Researcher: The target is a transcription factor TFIIB repeat-containing protein from Halobacteria: MVEKSAVTSAFHKVVRELELPIAPPQPAEFVPRIASEVEMSIATRERARDILAQLVEDGTHVGQSPAGVAAAALYGASREQGDTVTQSELADAAYASVVTLSRQWQTVKEYVSPDEQDE

The starting binder is: SAERRFRASLKEAAKDPVLLKGLQRFEIGEDEEDVLKMPLSPEQRAKLKRVFYDLREYVKSLQ

Here is the predicted structure of the unmutated complex.
């Protein structure tokens, strides 16, 4: 019996080691799945994609979990748009811990409206 | 070894752009069965199934 987390972890590790043309997933690729699971508005999804585009352009996403960065961007976007979602809900959708999401949120919040950065 | 078999089947599948898409969907957390529902030729489907089988055997070898 093998756990899904062990399977996905081993897969990711070998993909990176072989440097295959299987590109490391870009954070924006996670937005549709995470946002659908949490039922986020179209406006929030689009804003999250804009936040992620800026992060990627700056290289701020390097060394961060792509799913976690996407969840953090969705969290920030949801606060700007007034959606009610918790960090716990987004972390669960991204298969990440709340601690991981909270840490990645500290990185992402610089791209969010100043009024929504206090968390 | 199980690792060498997985590496080989993964590299073979990665040569095909359609299979690359499926591997990327699996990377972001979609279930193996959902990825296998992609429109795939019988040959493509067999290659992808081989990757998932070899991956599971590799993980077993680590435990």
């Amino acid at each position: 019996m093998v756990e899904k987390s062990a399977v996905t972890s081993a897969f990711h590790k070998v993909v990176r080691e072989l440097e295959l043309p299987i590109a490391p997933p870009q954070p924006a690729e996670f937005v549709p799945r995470i946002a659908s699971e949490v039922e986020m508005s179209i406006a929030t999804r689009e804003r999250a994609r804009d936040i992620l585009a800026q992060l990627v352009e700056d290289g701020t996403h390097v060394g961060q979990s792509p799913a976690g960065v996407a969840a953090a961007a969705l969290y920030g976007a949801s606060r700007e748009q007034g959606d009610t979602v918790t960090q716990s809900e987004l972390a669960d959708a991204a298969y990440a811990s709340v601690v991981t999401l909270s840490r990645q949120w500290q990185t992402v919040k610089e791209y969010v409206s100043p009024d929504e950065q206090d968390e | 070894s199980a690792e060498r078999r997985f590496r080989a089947s993964l590299k073979e599948a990665a040569k095909d752009p359609v299979l690359l898409k499926g591997l990327q969907r699996f990377e972001i957390g979609e279930d193996e069965e959902d990825v296998l529902k992609m429109p795939l030729s019988p040959e493509q489907r067999a290659k992808l199934k081989r990757v998932f089988y070899d991956l599971r055997e590799y993980v077993k070898s680590l435990q």

Modeller: All structures and binding outcomes here come from computation, not measurement.

Researcher: Does changing the binder's Leu10 to Ala and Leu55 to Met raise, lower or preserve binding?

Modeller: It lowers predicted binding. Both leucines touch target Phe11, and the candidate has no reliable placement. Disturbing that hydrophobic cover may be responsible.

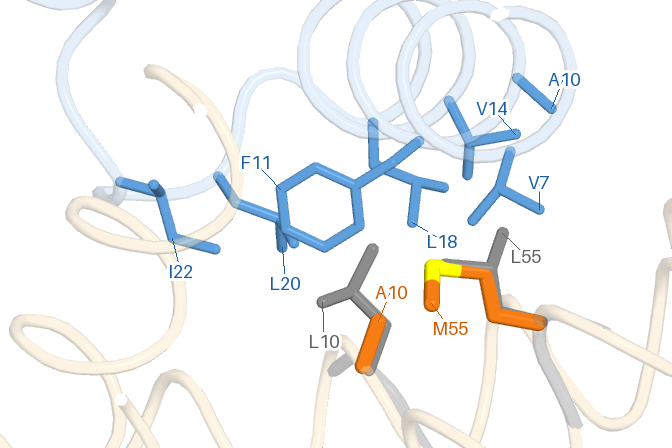
Leu10 to Ala and Leu55 to Met, overlaid on the earlier pose near target Phe11, with old side chains gray, new ones orange and target residues blue. Throughout, dashed lines are the polar contacts of just the one model drawn; the text follows the consensus of the predictions, so the two can differ.

Researcher: Tighter or looser after Ala14 to Trp and Gln24 to Tyr?

Modeller: Looser, as modelled. Ala14 meets target Leu20, while Gln24 grazes target Ala23, Pro25 and Glu29. The larger rings may fit poorly, but their placement is uncertain.

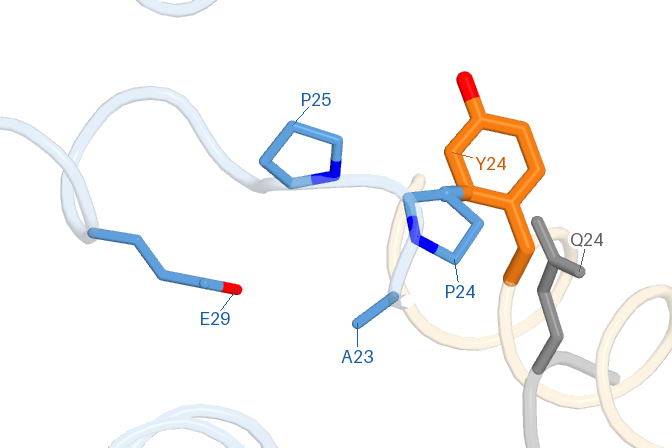
Gln24 to Tyr beside target Ala23, Pro25 and Glu29.

Researcher: Is Arg7 to Lys with Glu27 to Tyr beneficial?

Modeller: Yes, in the predictions, and it becomes the incumbent, the design to build on. In helix 1, Lys7 keeps the salt bridge to target Glu17 and adds target Val14. In helix 2, Tyr27 extends beyond target Phe11 and His12 to Val15, Ile22, Ala23 and Phe30. A ring plausibly suits this largely nonpolar patch better than a carboxylate, though either replacement could contribute.

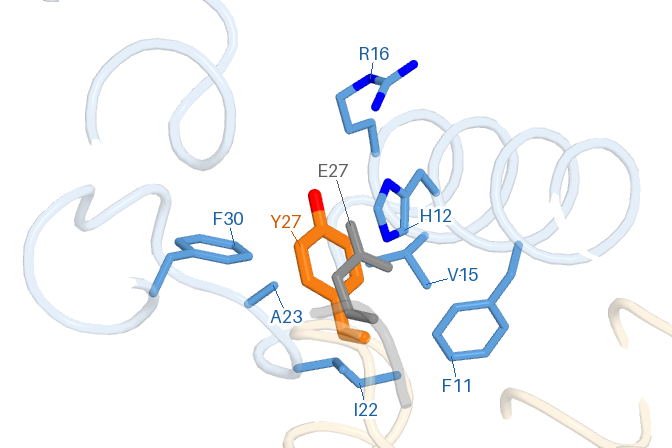
Glu27 to Tyr among target Phe11, His12, Val15 and Phe30.

Researcher: Would Phe26 to Ile be a gain or a loss?

Modeller: A predicted gain, which carries forward. Both side chains touch target Phe11, but now binder Leu10 regains that ring, Gln24 hydrogen-bonds to target Ala23's backbone instead of Pro21's, and Tyr27 trades target Ile22 and Ala23 for Pro25. The smaller residue may let its neighbours settle differently.

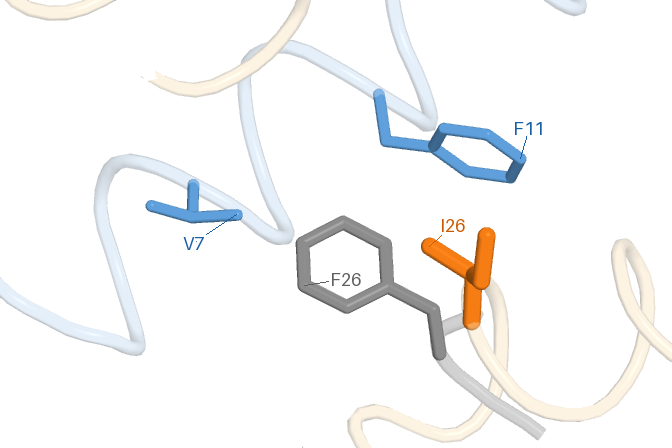
Phe26 to Ile near target Val7 and Phe11.

Researcher: Do Gln24 to Tyr, Ile26 to Met and Arg56 to Ser improve affinity?

Modeller: No, computed affinity falls. Tyr24 swaps the backbone hydrogen bond for one to target Glu29, and Met26 still meets target Phe11. In helix 4, the short Ser56 nearly loses target Val2, one possible cost.

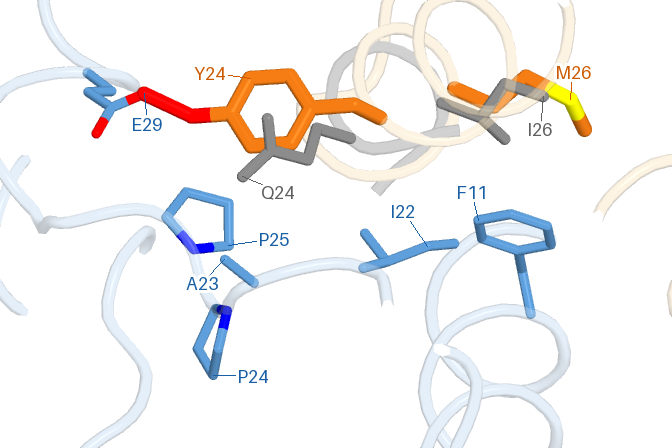
Gln24 to Tyr and Ile26 to Met near target Phe11 and Glu29.

Researcher: Would a candidate with Ala14 to Asp, Tyr27 to His and Arg56 to Leu bind less well than the incumbent?

Modeller: Yes, far less well by prediction, with no dependable pose. Asp14 may put charge near target Leu20, and His27 offers less nonpolar surface for target Phe11 and Pro25.

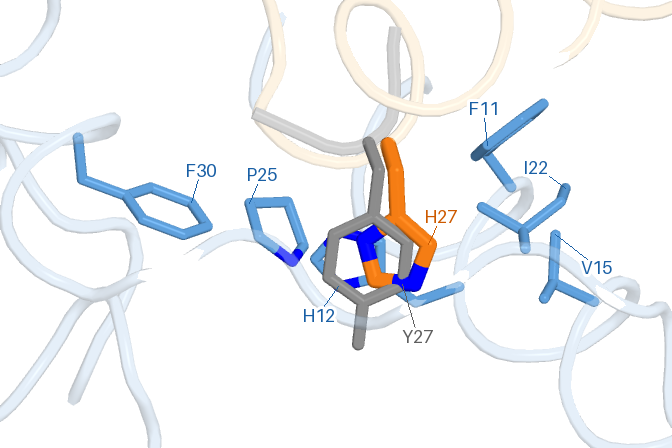
Tyr27 to His, overlaid on the earlier pose near target Phe11, His12 and Pro25.

Researcher: What do Leu23 to Trp and Ile28 to Ser do to binding?

Modeller: They lower it in the model. Trp23 retains target Phe11 and Ile22. Ile28 lies against target Pro25, Glu29, Phe30 and Arg33, whereas Ser28 meets only target Pro66, suggesting that a small polar residue cannot hold that patch.

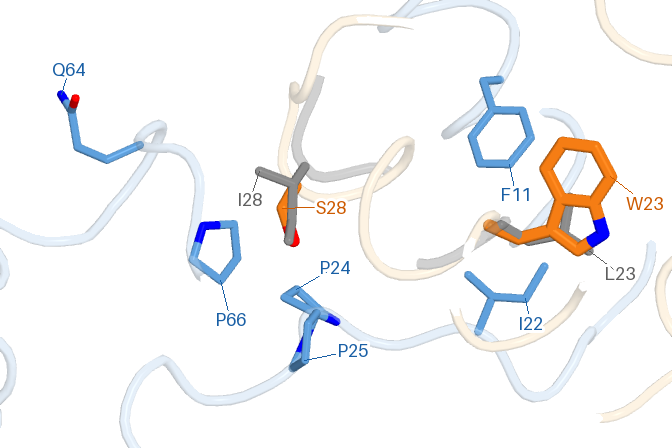
Ile28 to Ser and Leu23 to Trp near target Phe11, Ile22 and Pro66, with the old binder overlaid on the new pose.

Researcher: Tighter or looser with Phe6 to Tyr, Lys7 to Asn and Leu10 to Val?

Modeller: Looser, the predictions say. Tyr6 loses target Phe11, neutral Asn7 loses the salt bridge to target Glu17, and Val10 exchanges target Leu20 for Val14. Any of these helix 1 changes could matter.

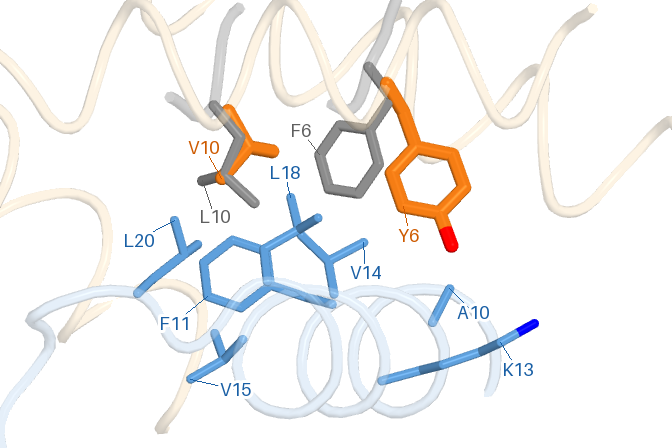
Leu10 to Val and Phe6 to Tyr near target Phe11, Val14 and Leu20.

Researcher: Can Leu23 to Tyr with Gly29 to Tyr be considered beneficial?

Modeller: No, it is predicted to be strongly detrimental. Tyr23 keeps target Phe11 and Ile22, and Tyr29, in a loop, reaches target Arg33. Binder Tyr27 loses its backbone hydrogen bond to target His12, but the contacts hardly explain so large a drop.

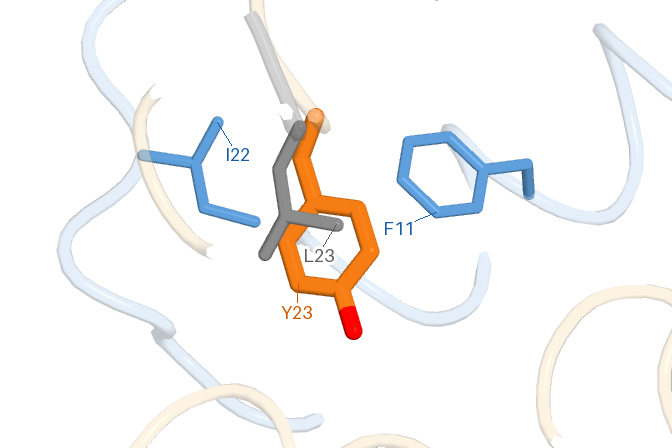
Leu23 to Tyr beside target Phe11 and Ile22.

Researcher: Are Leu20 to Gly, Gln24 to Arg and Tyr27 to Trp a gain or a loss?

Modeller: A computed gain, making this the incumbent. Arg24 forms a salt bridge with target Glu29 and hydrogen-bonds to the backbone of target Ala23 and Pro24. Trp27's broader ring adds target Val15, Ile22 and Pro24, while Gly20 releases target Pro21. Charge pairing and wider nonpolar coverage may both help.

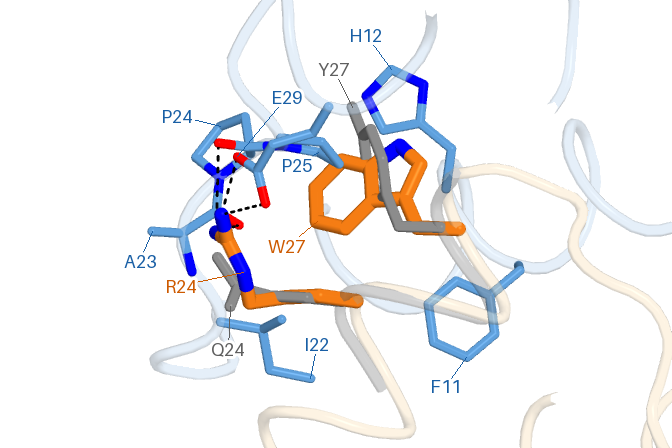
Tyr27 to Trp and Gln24 to Arg near target Phe11, Pro24 and Glu29.

Researcher: Does Arg24 to Trp with Lys49 to Arg increase affinity?

Modeller: No, predicted affinity drops sharply. Trp24 rests against target Pro24, Pro25, Phe30 and Pro66 but gives up arginine's salt bridge and hydrogen bonds. Binder position 49 makes no lasting contact either way.

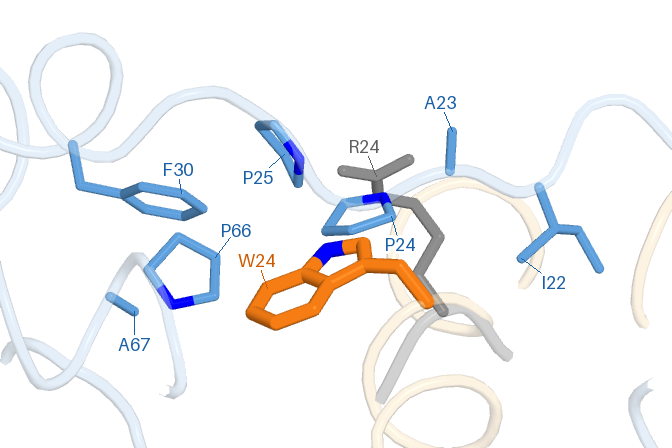
Arg24 to Trp near target Pro24, Phe30 and Pro66, with the old binder overlaid on the new pose.

Researcher: Would Gly20 to Ile with Asp31 to Glu bind less well than the incumbent?

Modeller: No, about as well by prediction, so the incumbent stays. Ile20 adds target Ile22 without evident benefit. In the loop, Glu31 keeps the salt bridge to target Lys4, suggesting that either acid serves.

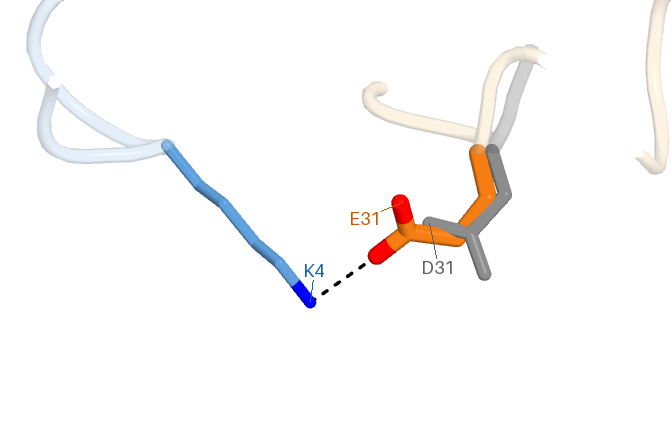
Asp31 to Glu beside target Lys4.

Researcher: Do Leu10 to Val and Arg24 to Trp raise, lower or preserve binding?

Modeller: They greatly lower modelled binding, and no trustworthy pose emerges. Valine shortens a side chain touching target Phe11 and Leu20, and tryptophan removes the charge facing target Glu29.

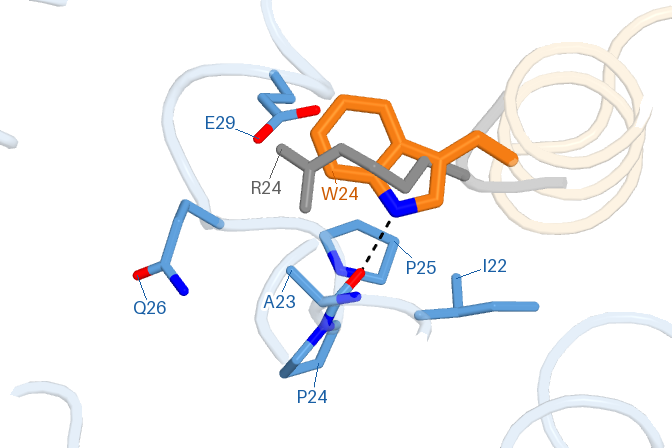
Arg24 to Trp near target Ala23, Pro24 and Glu29.

Researcher: Tighter or looser after Leu10 to Val, Arg24 to Trp and Asp31 to Glu?

Modeller: Much looser, as computed. Glu31 retains the charge suited to target Lys4 but does not rescue the other replacements, and the binder's placement remains uncertain.

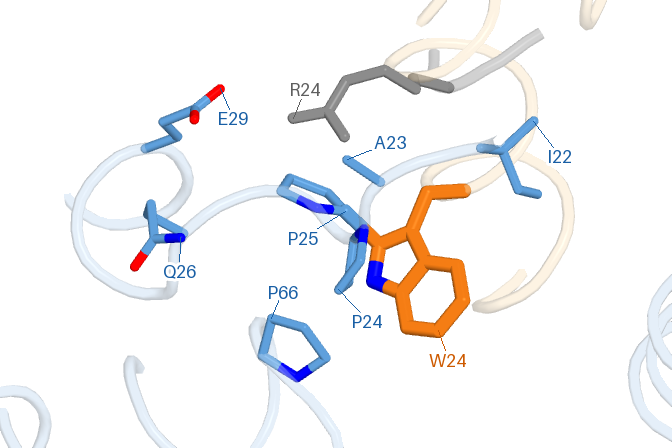
Arg24 to Trp near target Pro25, Glu29 and Pro66.

Researcher: Is Arg24 to Trp with Arg56 to Met helpful?

Modeller: No, it is expected to be very harmful. Met56 keeps target Val2 and adds Val7, but binder position 24 loses its polar links, and binder Trp27 and Ile28 leave target Pro25.

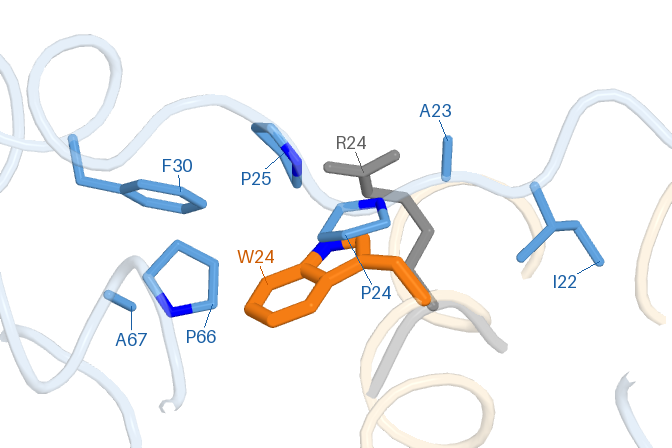
Arg24 to Trp near target Pro25, Phe30 and Pro66, with the old binder overlaid on the new pose.

Researcher: Gain or loss from Leu10 to Val, Arg24 to Trp and Arg56 to Met together?

Modeller: A large predicted loss. Val10 retains target Phe11 and Leu20, and Met56 moves from target Val2 to Val7. Trp24 meets only target Pro25, while Ile28 slips from target Glu29 and Arg33, which suggests trouble along helix 2.

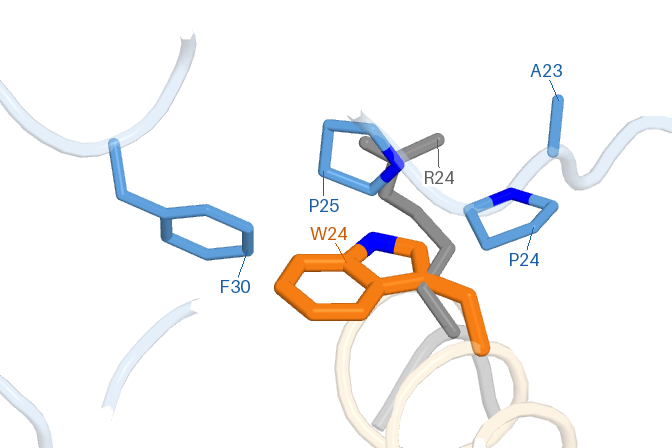
Arg24 to Trp near target Pro25 and Phe30, with the old binder overlaid on the new pose.

Researcher: Does Arg24 to Trp alone improve affinity?

Modeller: No, computed affinity falls steeply, so this replacement is enough to do the damage. The links to target Glu29 and the nearby backbone vanish, binder Leu23 leaves target Phe11, and binder Trp27 and Ile28 leave target Pro25. The ring's new nonpolar contacts apparently cannot compensate.

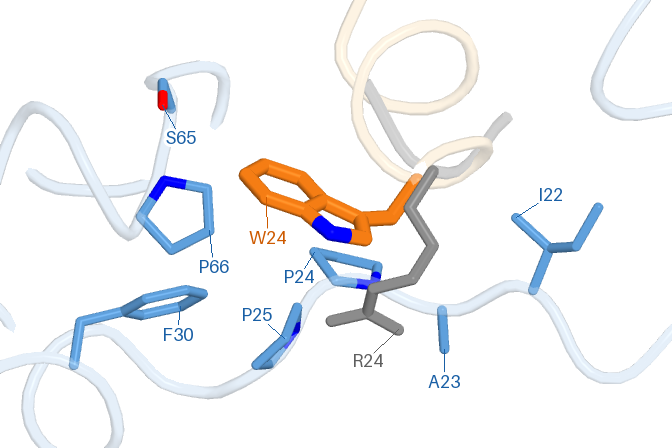
Arg24 to Trp near target Pro24, Pro25 and Phe30, with the old binder overlaid on the new pose.

Researcher: Would the Leu10 to Asp candidate bind less well than the incumbent?

Modeller: Yes, far less well in the predictions, with no credible placement. Leu10 sits against target Phe11 and Leu20, where burying a carboxylate is probably costly.

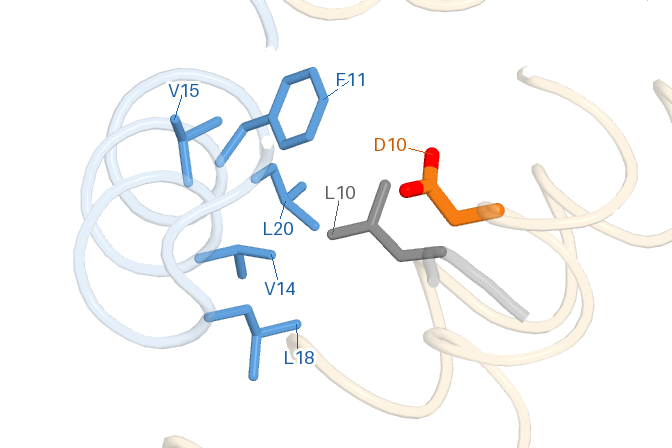
Leu10 to Asp near target Phe11, Val14 and Leu20.

Researcher: Which design is best overall?

Modeller: The one carrying Arg7 to Lys, Leu20 to Gly, Gln24 to Arg, Phe26 to Ile and Glu27 to Trp. Its interface is confidently modelled, and it is predicted to bind far better than the start: SAERRFKASLKEAAKDPVLGKGLRRIWIGEDEEDVLKMPLSPEQRAKLKRVFYDLREYVKSLQ

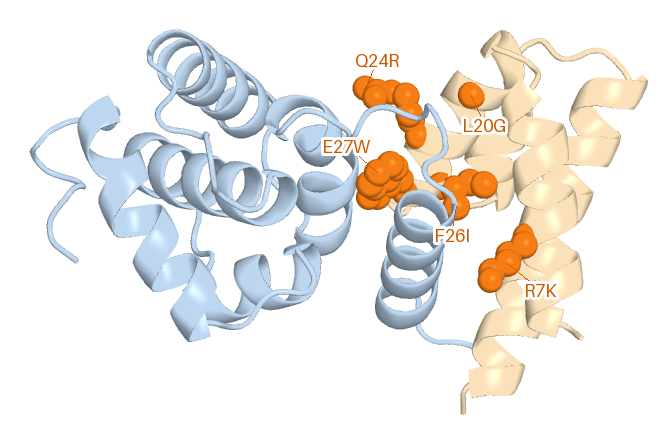
The final complex, with the target pale blue, the binder pale orange and the side chains changed from the start as orange spheres.

Researcher: What does this target want from a binder?

Modeller: The predictions favor hydrophobic cover around target Phe11, supplied by binder Phe6, Leu10, Leu23, Ile26, Trp27 and Leu55. Isoleucine beats phenylalanine at 26, while support for a large aromatic at 27 comes only from combined replacements. Binder Ile28 covers target Pro25 and Phe30, and binder Tyr58 and Val59 extend the nonpolar surface along helix 4.

Around that core, they favor complementary charges: binder Lys7 for target Glu17, an acid at binder 31 for target Lys4, and binder Arg24 for target Glu29 and the nearby backbone. They argue most clearly against tryptophan at binder 24 and aspartate at binder 10, and more tentatively against shrinking binder positions 10, 27 or 28.